# Edits to a minibinder against a Sulfobacillus SCP2 domain-containing protein

Target, an SCP2 domain-containing protein from Sulfobacillus (possibly a single domain of it): MAVFESAQALEDVLGNFFERLRSVEQAYLIHQIGGTLEFVFRNPATRIRWIPESPNAPLPFRVAYGSPTDSVLLTFEQDGDTAHRFWLGRVNLQQALARQQVVAHGPLSRAMKLIPHLDTIYPLYREYLQEIGRSDLLEVGR

Starting binder, 65 residues: MKLSIAEKRRRLAREREKAIAAFYRRRRENPGMSEEEAAEDLPILLEFAYSVFVAEVEEEEERRR

Predicted complex (target, then binder):
Amino acid sequence: MAVFESAQALEDVLGNFFERLRSVEQAYLIHQIGGTLEFVFRNPATRIRWIPESPNAPLPFRVAYGSPTDSVLLTFEQDGDTAHRFWLGRVNLQQALARQQVVAHGPLSRAMKLIPHLDTIYPLYREYLQEIGRSDLLEVGR
Amino acid sequence: MKLSIAEKRRRLAREREKAIAAFYRRRRENPGMSEEEAAEDLPILLEFAYSVFVAEVEEEEERRR
């Protein structure tokens, strides 16, 4: 059974998590990557993007849904279940990319900039799930 | 018990073959990347292959204990 039963369910959980990430120090990583990040989900099908803002903006990126209107630098394509396990810290990104559990489109050298920061982000997803009353999701994908 | 050196070499060679295939597939699928960024893909993909190889050998040797 899929972790997220609909696109709306995925967007409610992961999209709102991404909105919270806009305010953490690690959010400025988007400027080191240098362009729009897109997450393409399957099962359920939907898309979420991190779009860099100007250096003068109060937050380093905005979250957008639906079809893109501008170019995308990196796309990560995965099942919703894989995405959930990833943000829980249960998926090694390098191995997932090698095994095509996550398919990346765009320059891998920029994708590799994410790796040193992931260990600091995984606890934030777990804390977020508790805060929104979805502690049931902490046990999924063990 | 440990896998033989020959078996480890065979497994690593297989993972490296997959990485080389992935490199050419990605070049076809992403023709707009700069030549410098495209060239950087191969050592990264080979690093991924090594990571998978190590993980799979460790899992197999753990199962054999």

The target site comprised a helical stretch (Gln94, Gln95, Leu97, Ala98, Arg99), a loop residue (Gln100), a strand (Ala104, His105) and a loop (Gly106, Pro107) leading into another helix (Leu108, Ser109, Arg110, Met112). All structures and binding effects described here were model predictions, and experiments might show otherwise.

The binder presented two helices and their connecting loop. Its Arg26, Asn30 and Asp41 hydrogen-bonded to the target backbone, while its Ile44, Leu45 and Phe48 met a nonpolar patch formed by target Leu97, Ala98, Leu108 and Met112. Binder Glu37 and Glu56 formed salt bridges with target Arg110 and Arg99, respectively. Each step was made on, and compared with, the best design so far, called the parent.

## Arg25Asn + Asn30Phe + Asp41Gly

Arg25Asn + Asn30Phe + Asp41Gly was predicted to diminish binding sharply, and the starting design remained the parent. The variant could not be placed reliably on the target. In the parent, binder Arg25 had only grazed target Gln100, but Asn30 and Asp41 had hydrogen-bonded to the backbone of target Gly106 and Leu108. Neither phenylalanine nor glycine can form such side-chain bonds, a plausible cause, although the edits were not separated.

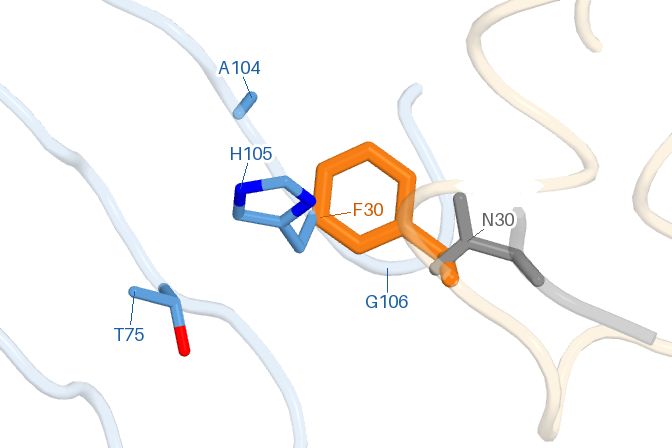
Asn30Phe overlaid on the parent's pose near target Ala104, His105 and Gly106, with the old side chain gray, the new one orange and target residues blue. Only one of the repeated predictions is pictured each time, with dashes for its possible hydrogen bonds; only those that persist from model to model count as bonds in the text.

## Asp41Glu

Asp41Glu was predicted to boost binding greatly, and the variant became the parent. Like the aspartate, this helix 2 glutamate lay against target Leu108 and hydrogen-bonded to its backbone. The changes came elsewhere: binder Glu47 gained a hydrogen bond to target Gln94 and binder Phe48 reached Leu108, while binder Met33 and Val52 lost contact with target Gly106 and Arg99, respectively. The extra methylene may have let the carboxylate hold its backbone partner while the helix settled more favorably.

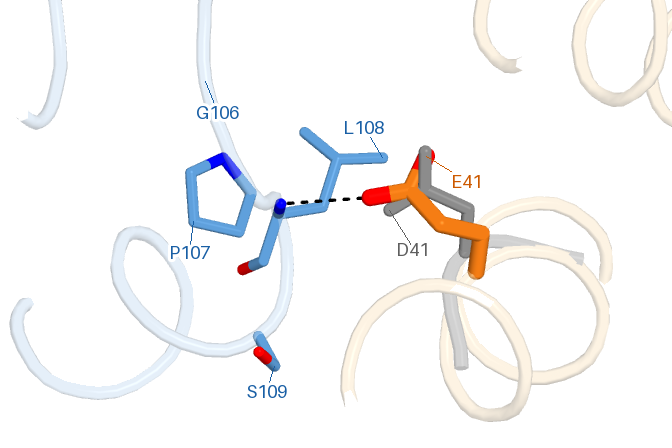
Asp41Glu beside target Gly106, Pro107, Leu108 and Ser109.

## Ile44Val + Ser51Glu + Glu56Asp

For Ile44Val + Ser51Glu + Glu56Asp, all in helix 2, binding was predicted to diminish markedly, so the parent was kept. The smaller Val44 still touched target Leu108 and Met112 but no longer Ser109. Glu51 rested against target Gln94, giving up the serine's hydrogen bond to Gln95, and Asp56 preserved the salt bridge to target Arg99. The newly gained contacts of binder Glu47 and Phe48 also disappeared, as did the packing of binder Glu40 on target Ser109. This suggested a looser fit along the helix, attributable to no single edit.

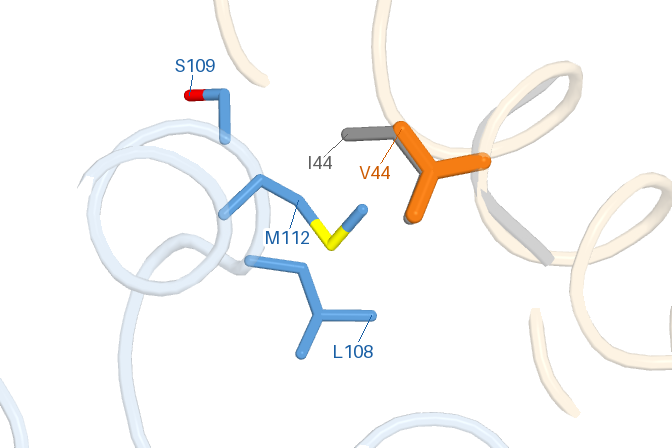
Ile44Val with target Leu108, Ser109 and Met112.

## Phe48Ile

Phe48Ile was predicted to diminish binding and was not retained. The aromatic ring on helix 2 had spanned target Gln94, Leu97, Leu108 and Met112, whereas isoleucine reached only Gln94 and Met112. Hydrogen bonds from binder Glu47 and Ser51 to target Gln94 and Gln95 were lost too. Hydrophobicity alone seemed insufficient here, since the shorter, branched side chain left both target leucines out of reach.

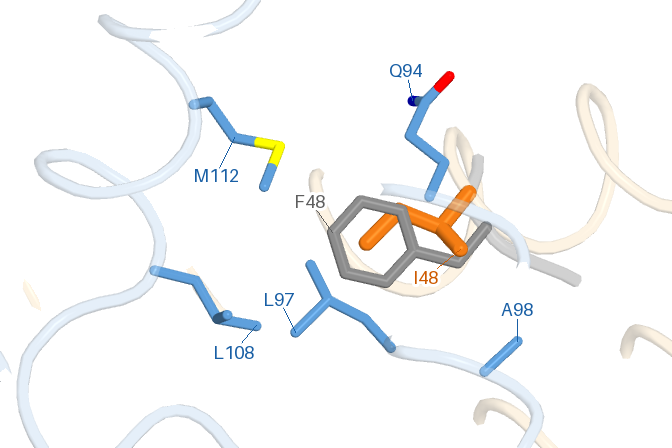
Phe48Ile among target Gln94, Leu97, Ala98, Leu108 and Met112.

## Asn30Gln + Leu45Lys + Ser51Met

With Asn30Gln + Leu45Lys + Ser51Met, predicted binding diminished steeply, and the parent stood. No dependable binding geometry emerged. Gln30 lengthened the amide that had bonded to the backbone of target Gly106, Lys45 put a charge where leucine had covered target Leu108, and Met51 removed the hydroxyl bonded to target Gln95. Burying a lysine against a nonpolar surface is usually costly, but any of these changes could have contributed.

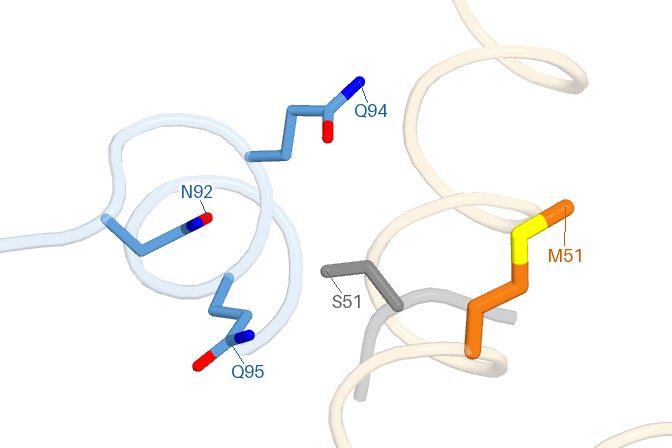
Ser51Met superposed on the parent's pose, with target Asn92, Gln94 and Gln95.

## Ile44His + Phe48Ile + Ala55Leu

Ile44His + Phe48Ile + Ala55Leu was predicted to diminish binding severely and was discarded. The variant's position on the target was uncertain. It repeated the unfavorable Phe48Ile edit, put a polar ring where Ile44 had met target Leu108, Ser109 and Met112, and enlarged a residue at the edge of target Gln95. The drop exceeded that for Phe48Ile alone, suggesting a further cost from one or both accompanying edits.

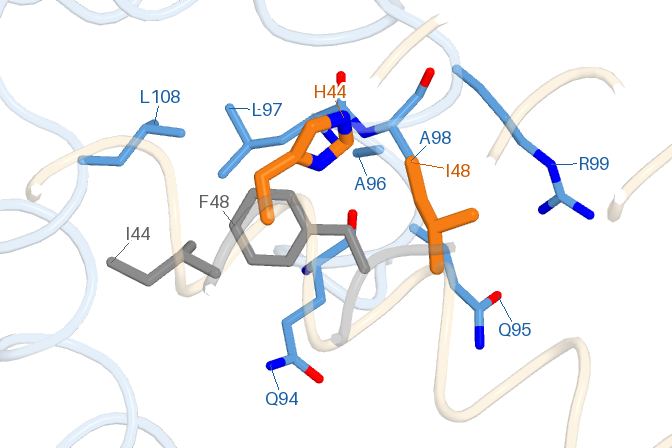
Phe48Ile and Ile44His overlaid on the parent's pose near target Gln94, Leu97, Ala98 and Leu108.

## Ala55Leu

Ala55Leu alone was predicted to diminish binding, leaving the parent in place. Alanine on helix 2 had only brushed target Gln95, and leucine packed against it with no other contacts changing. The contacts did not explain the decline, although a bulky nonpolar group may have been a poor match for this polar edge.

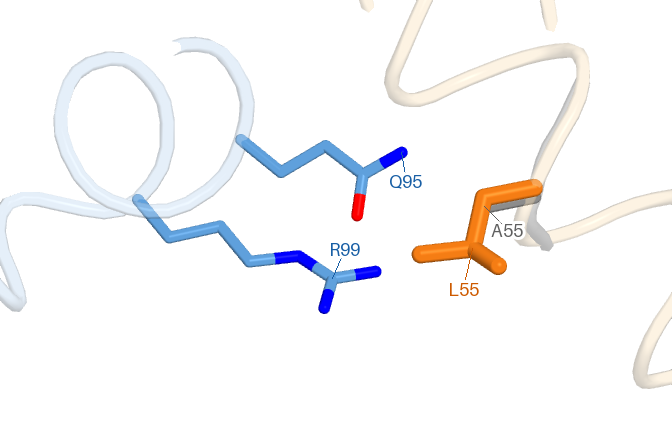
Ala55Leu next to target Gln95 and Arg99.

## Arg26Trp + Ile44Tyr + Glu47Ala

Combining Arg26Trp + Ile44Tyr + Glu47Ala was predicted to diminish binding strongly, and none was adopted. The model found no convincing arrangement of the complex. Binder Arg26, in helix 1, had lain against target Leu108 and bonded to the backbone of Ala104 and Gly106, a pattern that tryptophan's rigid ring and single donor would struggle to reproduce. Tyr44 may also have crowded the nonpolar patch, and Ala47 could not hydrogen-bond to target Gln94. Their individual effects were unresolved.

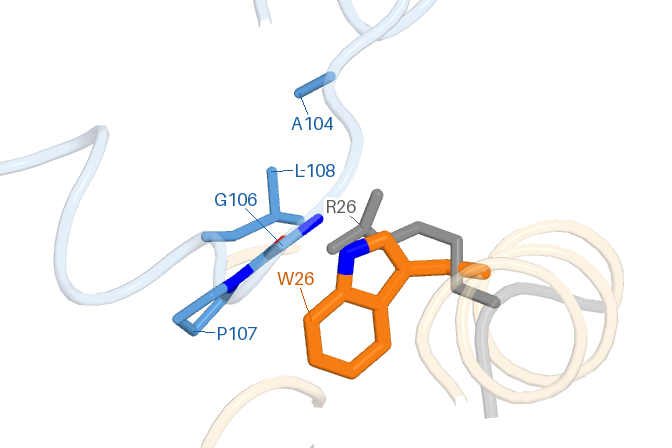
Arg26Trp superposed on the parent's pose beside target Ala104, Gly106, Pro107 and Leu108.

## Glu37Val

The single edit Glu37Val was predicted to diminish binding substantially and was dropped. Glutamate in helix 2 had rested on target Pro107 and paired with Arg110, while valine made no persistent target contact. Binder Asn30 also lost its bond to target Gly106, and binder Met33 and Glu40 no longer packed on target Pro107 and Ser109. The long acidic side chain therefore appeared to secure this whole end of the interface.

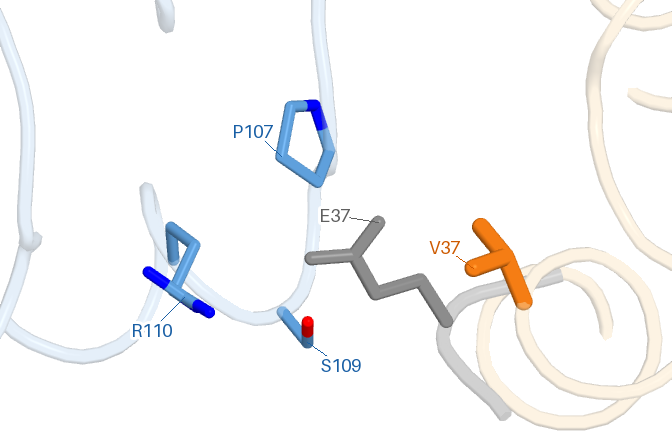
Glu37Val with target Pro107, Ser109 and Arg110.

## Arg25Tyr + Glu40Lys + Ala55Thr

Under Arg25Tyr + Glu40Lys + Ala55Thr, binding was predicted to diminish, and the parent was unchanged. Tyr25 made no lasting target contact, and Lys40 stayed against target Ser109 without the glutamate's hydrogen bond. Thr55 gained a hydrogen bond to target Gln95 and binder Phe48 touched target Ala98, but binder Glu47 lost its bond to target Gln94. Reversing the charge at position 40, near target Arg110, may have been unfavorable, though this was not tested alone.

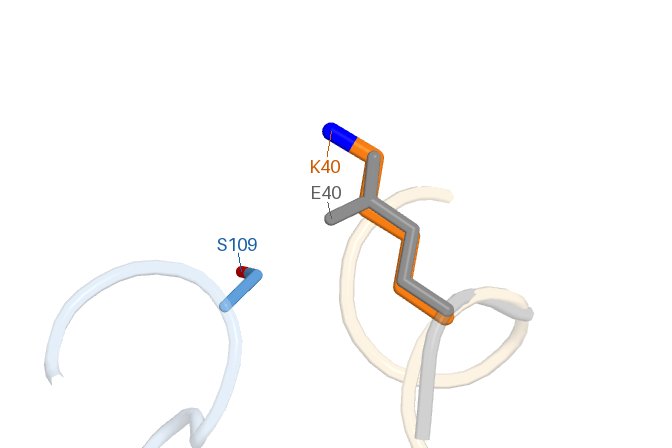
Glu40Lys beside target Ser109.

## Asn30Gly

Asn30Gly was predicted to diminish binding drastically and was set aside. The variant had no well-defined placement on the target. Glycine removed the amide that linked the binder's loop to the backbone of target Gly106, and probably made the loop more flexible. Together with the earlier combinations containing phenylalanine or glutamine here, this suggested a need for both the chemistry and the length of asparagine.

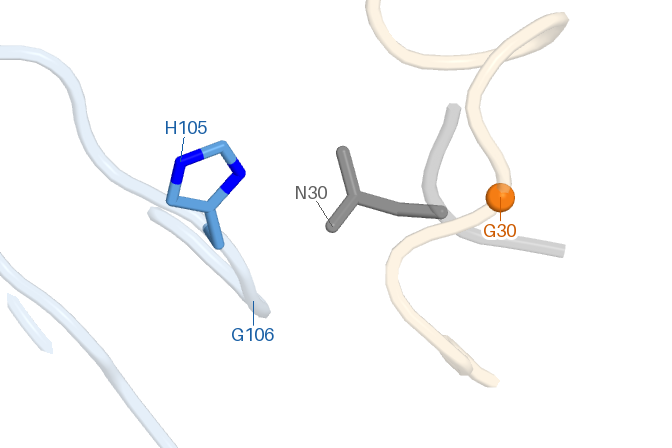
Asn30Gly near target His105 and Gly106.

## Arg25His

Arg25His was predicted to diminish binding by a wide margin, so arginine stayed. In helix 1, it had made only a glancing contact with target Gln100, and histidine made no stable one. So small a contact change did not account for the outcome, especially as the earlier combination containing Tyr25 had suffered less.

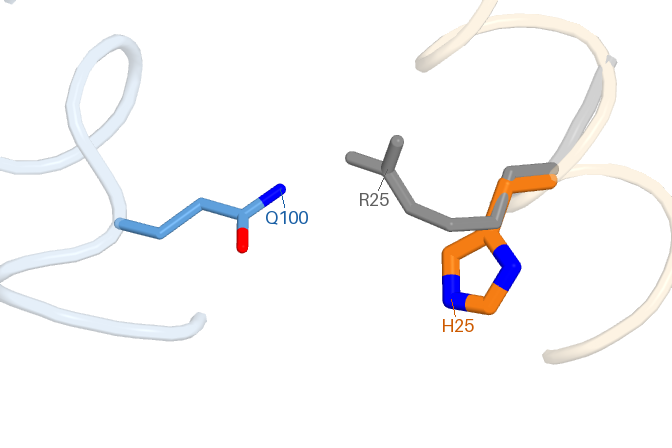
Arg25His with target Gln100.

## Glu40Asn

Glu40Asn was predicted to leave binding essentially unchanged, and the parent was retained. Glutamate in helix 2 had packed against and hydrogen-bonded to target Ser109, which the shorter, neutral asparagine only skimmed. That hydrogen bond and the negative charge thus seemed dispensable, in contrast to the interactions of nearby binder Glu37.

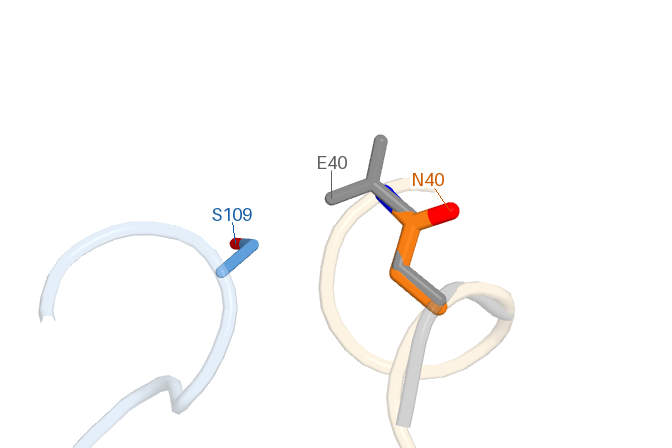
Glu40Asn next to target Ser109.

## Lys18Arg + Ala22Leu + Ser51Ala

Lys18Arg + Ala22Leu + Ser51Ala was predicted to boost binding, and all three edits entered the parent. Neither helix 1 position had previously held a steady target contact. Leu22 now packed against target Gln100, while Arg18 came close to target Arg99, a potentially repulsive pairing. Ala51 gave up the serine's hydrogen bond and only lightly touched target Gln94 and Gln95.

Elsewhere, binder Glu15 formed a salt bridge with target Arg99, binder Val52 regained contact with that arginine, and binder Phe48 reached target Ala98. Broader packing and the new ion pair may have outweighed the costs, but no edit could be credited individually.

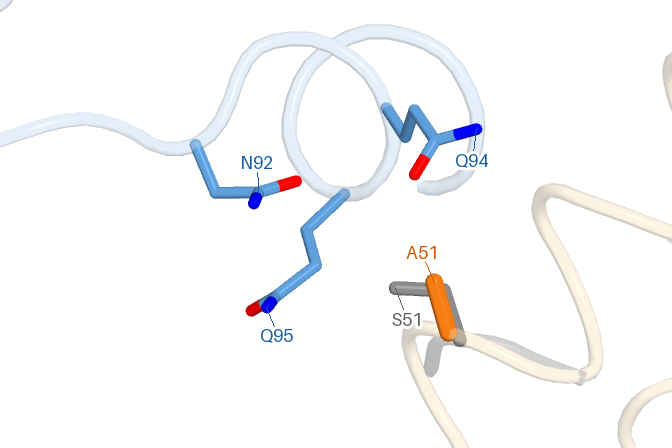
Ser51Ala with target Asn92, Gln94 and Gln95.

## Arg11Met

Predicted binding was about the same after Arg11Met, which was not carried forward. Neither side chain at this helix 1 position engaged the target consistently. Binder Glu15 lost its salt bridge to target Arg99, and binder Arg18 was no longer near that like charge. These changes may have offset each other, or both may have mattered little.

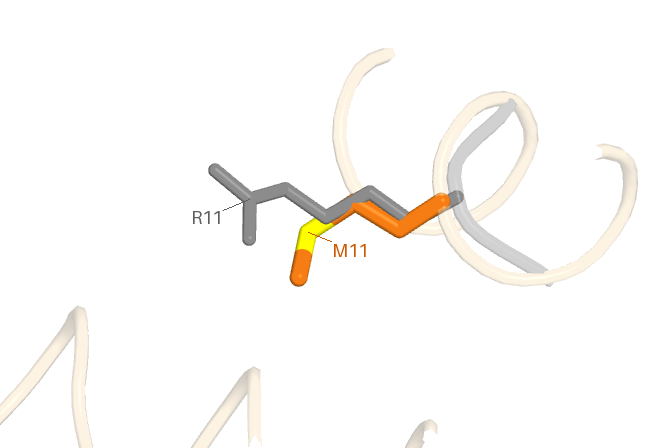
Arg11Met, with no target residue close enough to be drawn.

## Arg26Met + Ala51Leu + Ala55Ile

Arg26Met + Ala51Leu + Ala55Ile was predicted to diminish binding heavily, and the parent was kept. The variant could not be docked with confidence. Methionine might have preserved packing on target Leu108, but could not donate arginine's hydrogen bonds to the backbone of target Ala104 and Gly106. Leu51 and Ile55 added nonpolar bulk beside target Gln94 and Gln95. Either the lost bonds or crowding could have been responsible.

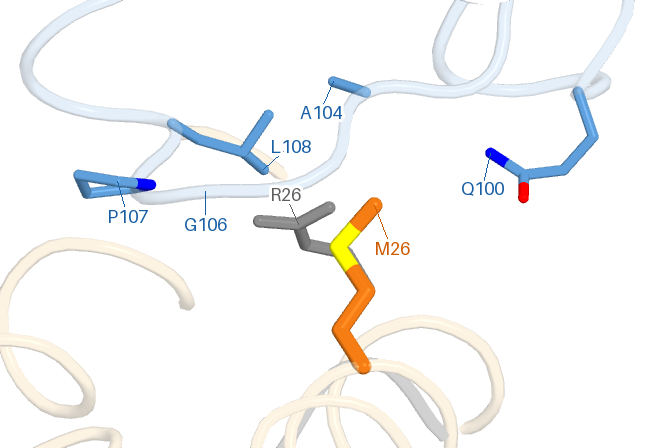
Arg26Met overlaid on the parent's pose near target Gln100, Ala104, Gly106, Pro107 and Leu108.

## Final design and the target's preferences

The best design carried Lys18Arg + Ala22Leu + Asp41Glu + Ser51Ala. Its interface was modelled with confidence, and the edits together were predicted to boost binding greatly over the start.

Final binder: MKLSIAEKRRRLARERERAIALFYRRRRENPGMSEEEAAEELPILLEFAYAVFVAEVEEEEERRR

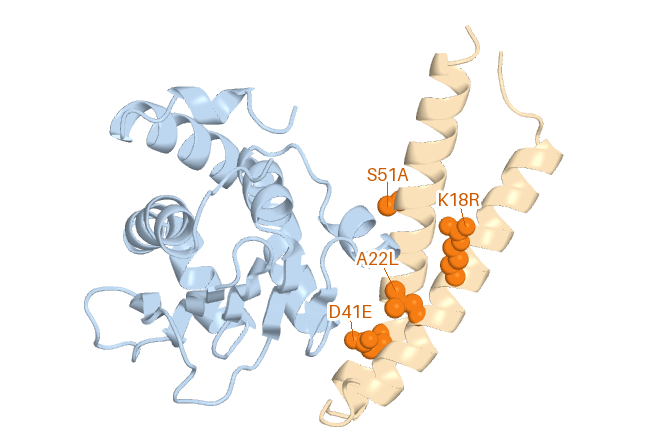
The final complex, with the target pale blue, the binder pale orange and side chains that differ from the start as orange spheres.

The predictions favored polar side chains of the right length against the target backbone from Ala104 to Leu108: asparagine at binder position 30, glutamate rather than aspartate at 41, and arginine at 26, although the last was only changed in combinations. They also favored binder Glu37 opposite target Pro107 and Arg110. Over the nonpolar patch around target Leu108 and Met112, the broad ring of binder Phe48 was preferred, flanked by Ile44 and Leu45, whose support again came from combined edits.

At the margins, the predictions favored keeping binder Arg25, for unclear reasons, and adopting Arg18, Leu22 and Ala51 as a set, while positions 11 and 40 tolerated the single substitutions tried. They disfavored removing the backbone-binding groups or the acid at 37, shrinking the ring at 48, and adding nonpolar bulk at 55. Combinations that brought polar or charged groups onto the nonpolar patch, or enlarged position 51, also fared poorly in the predictions.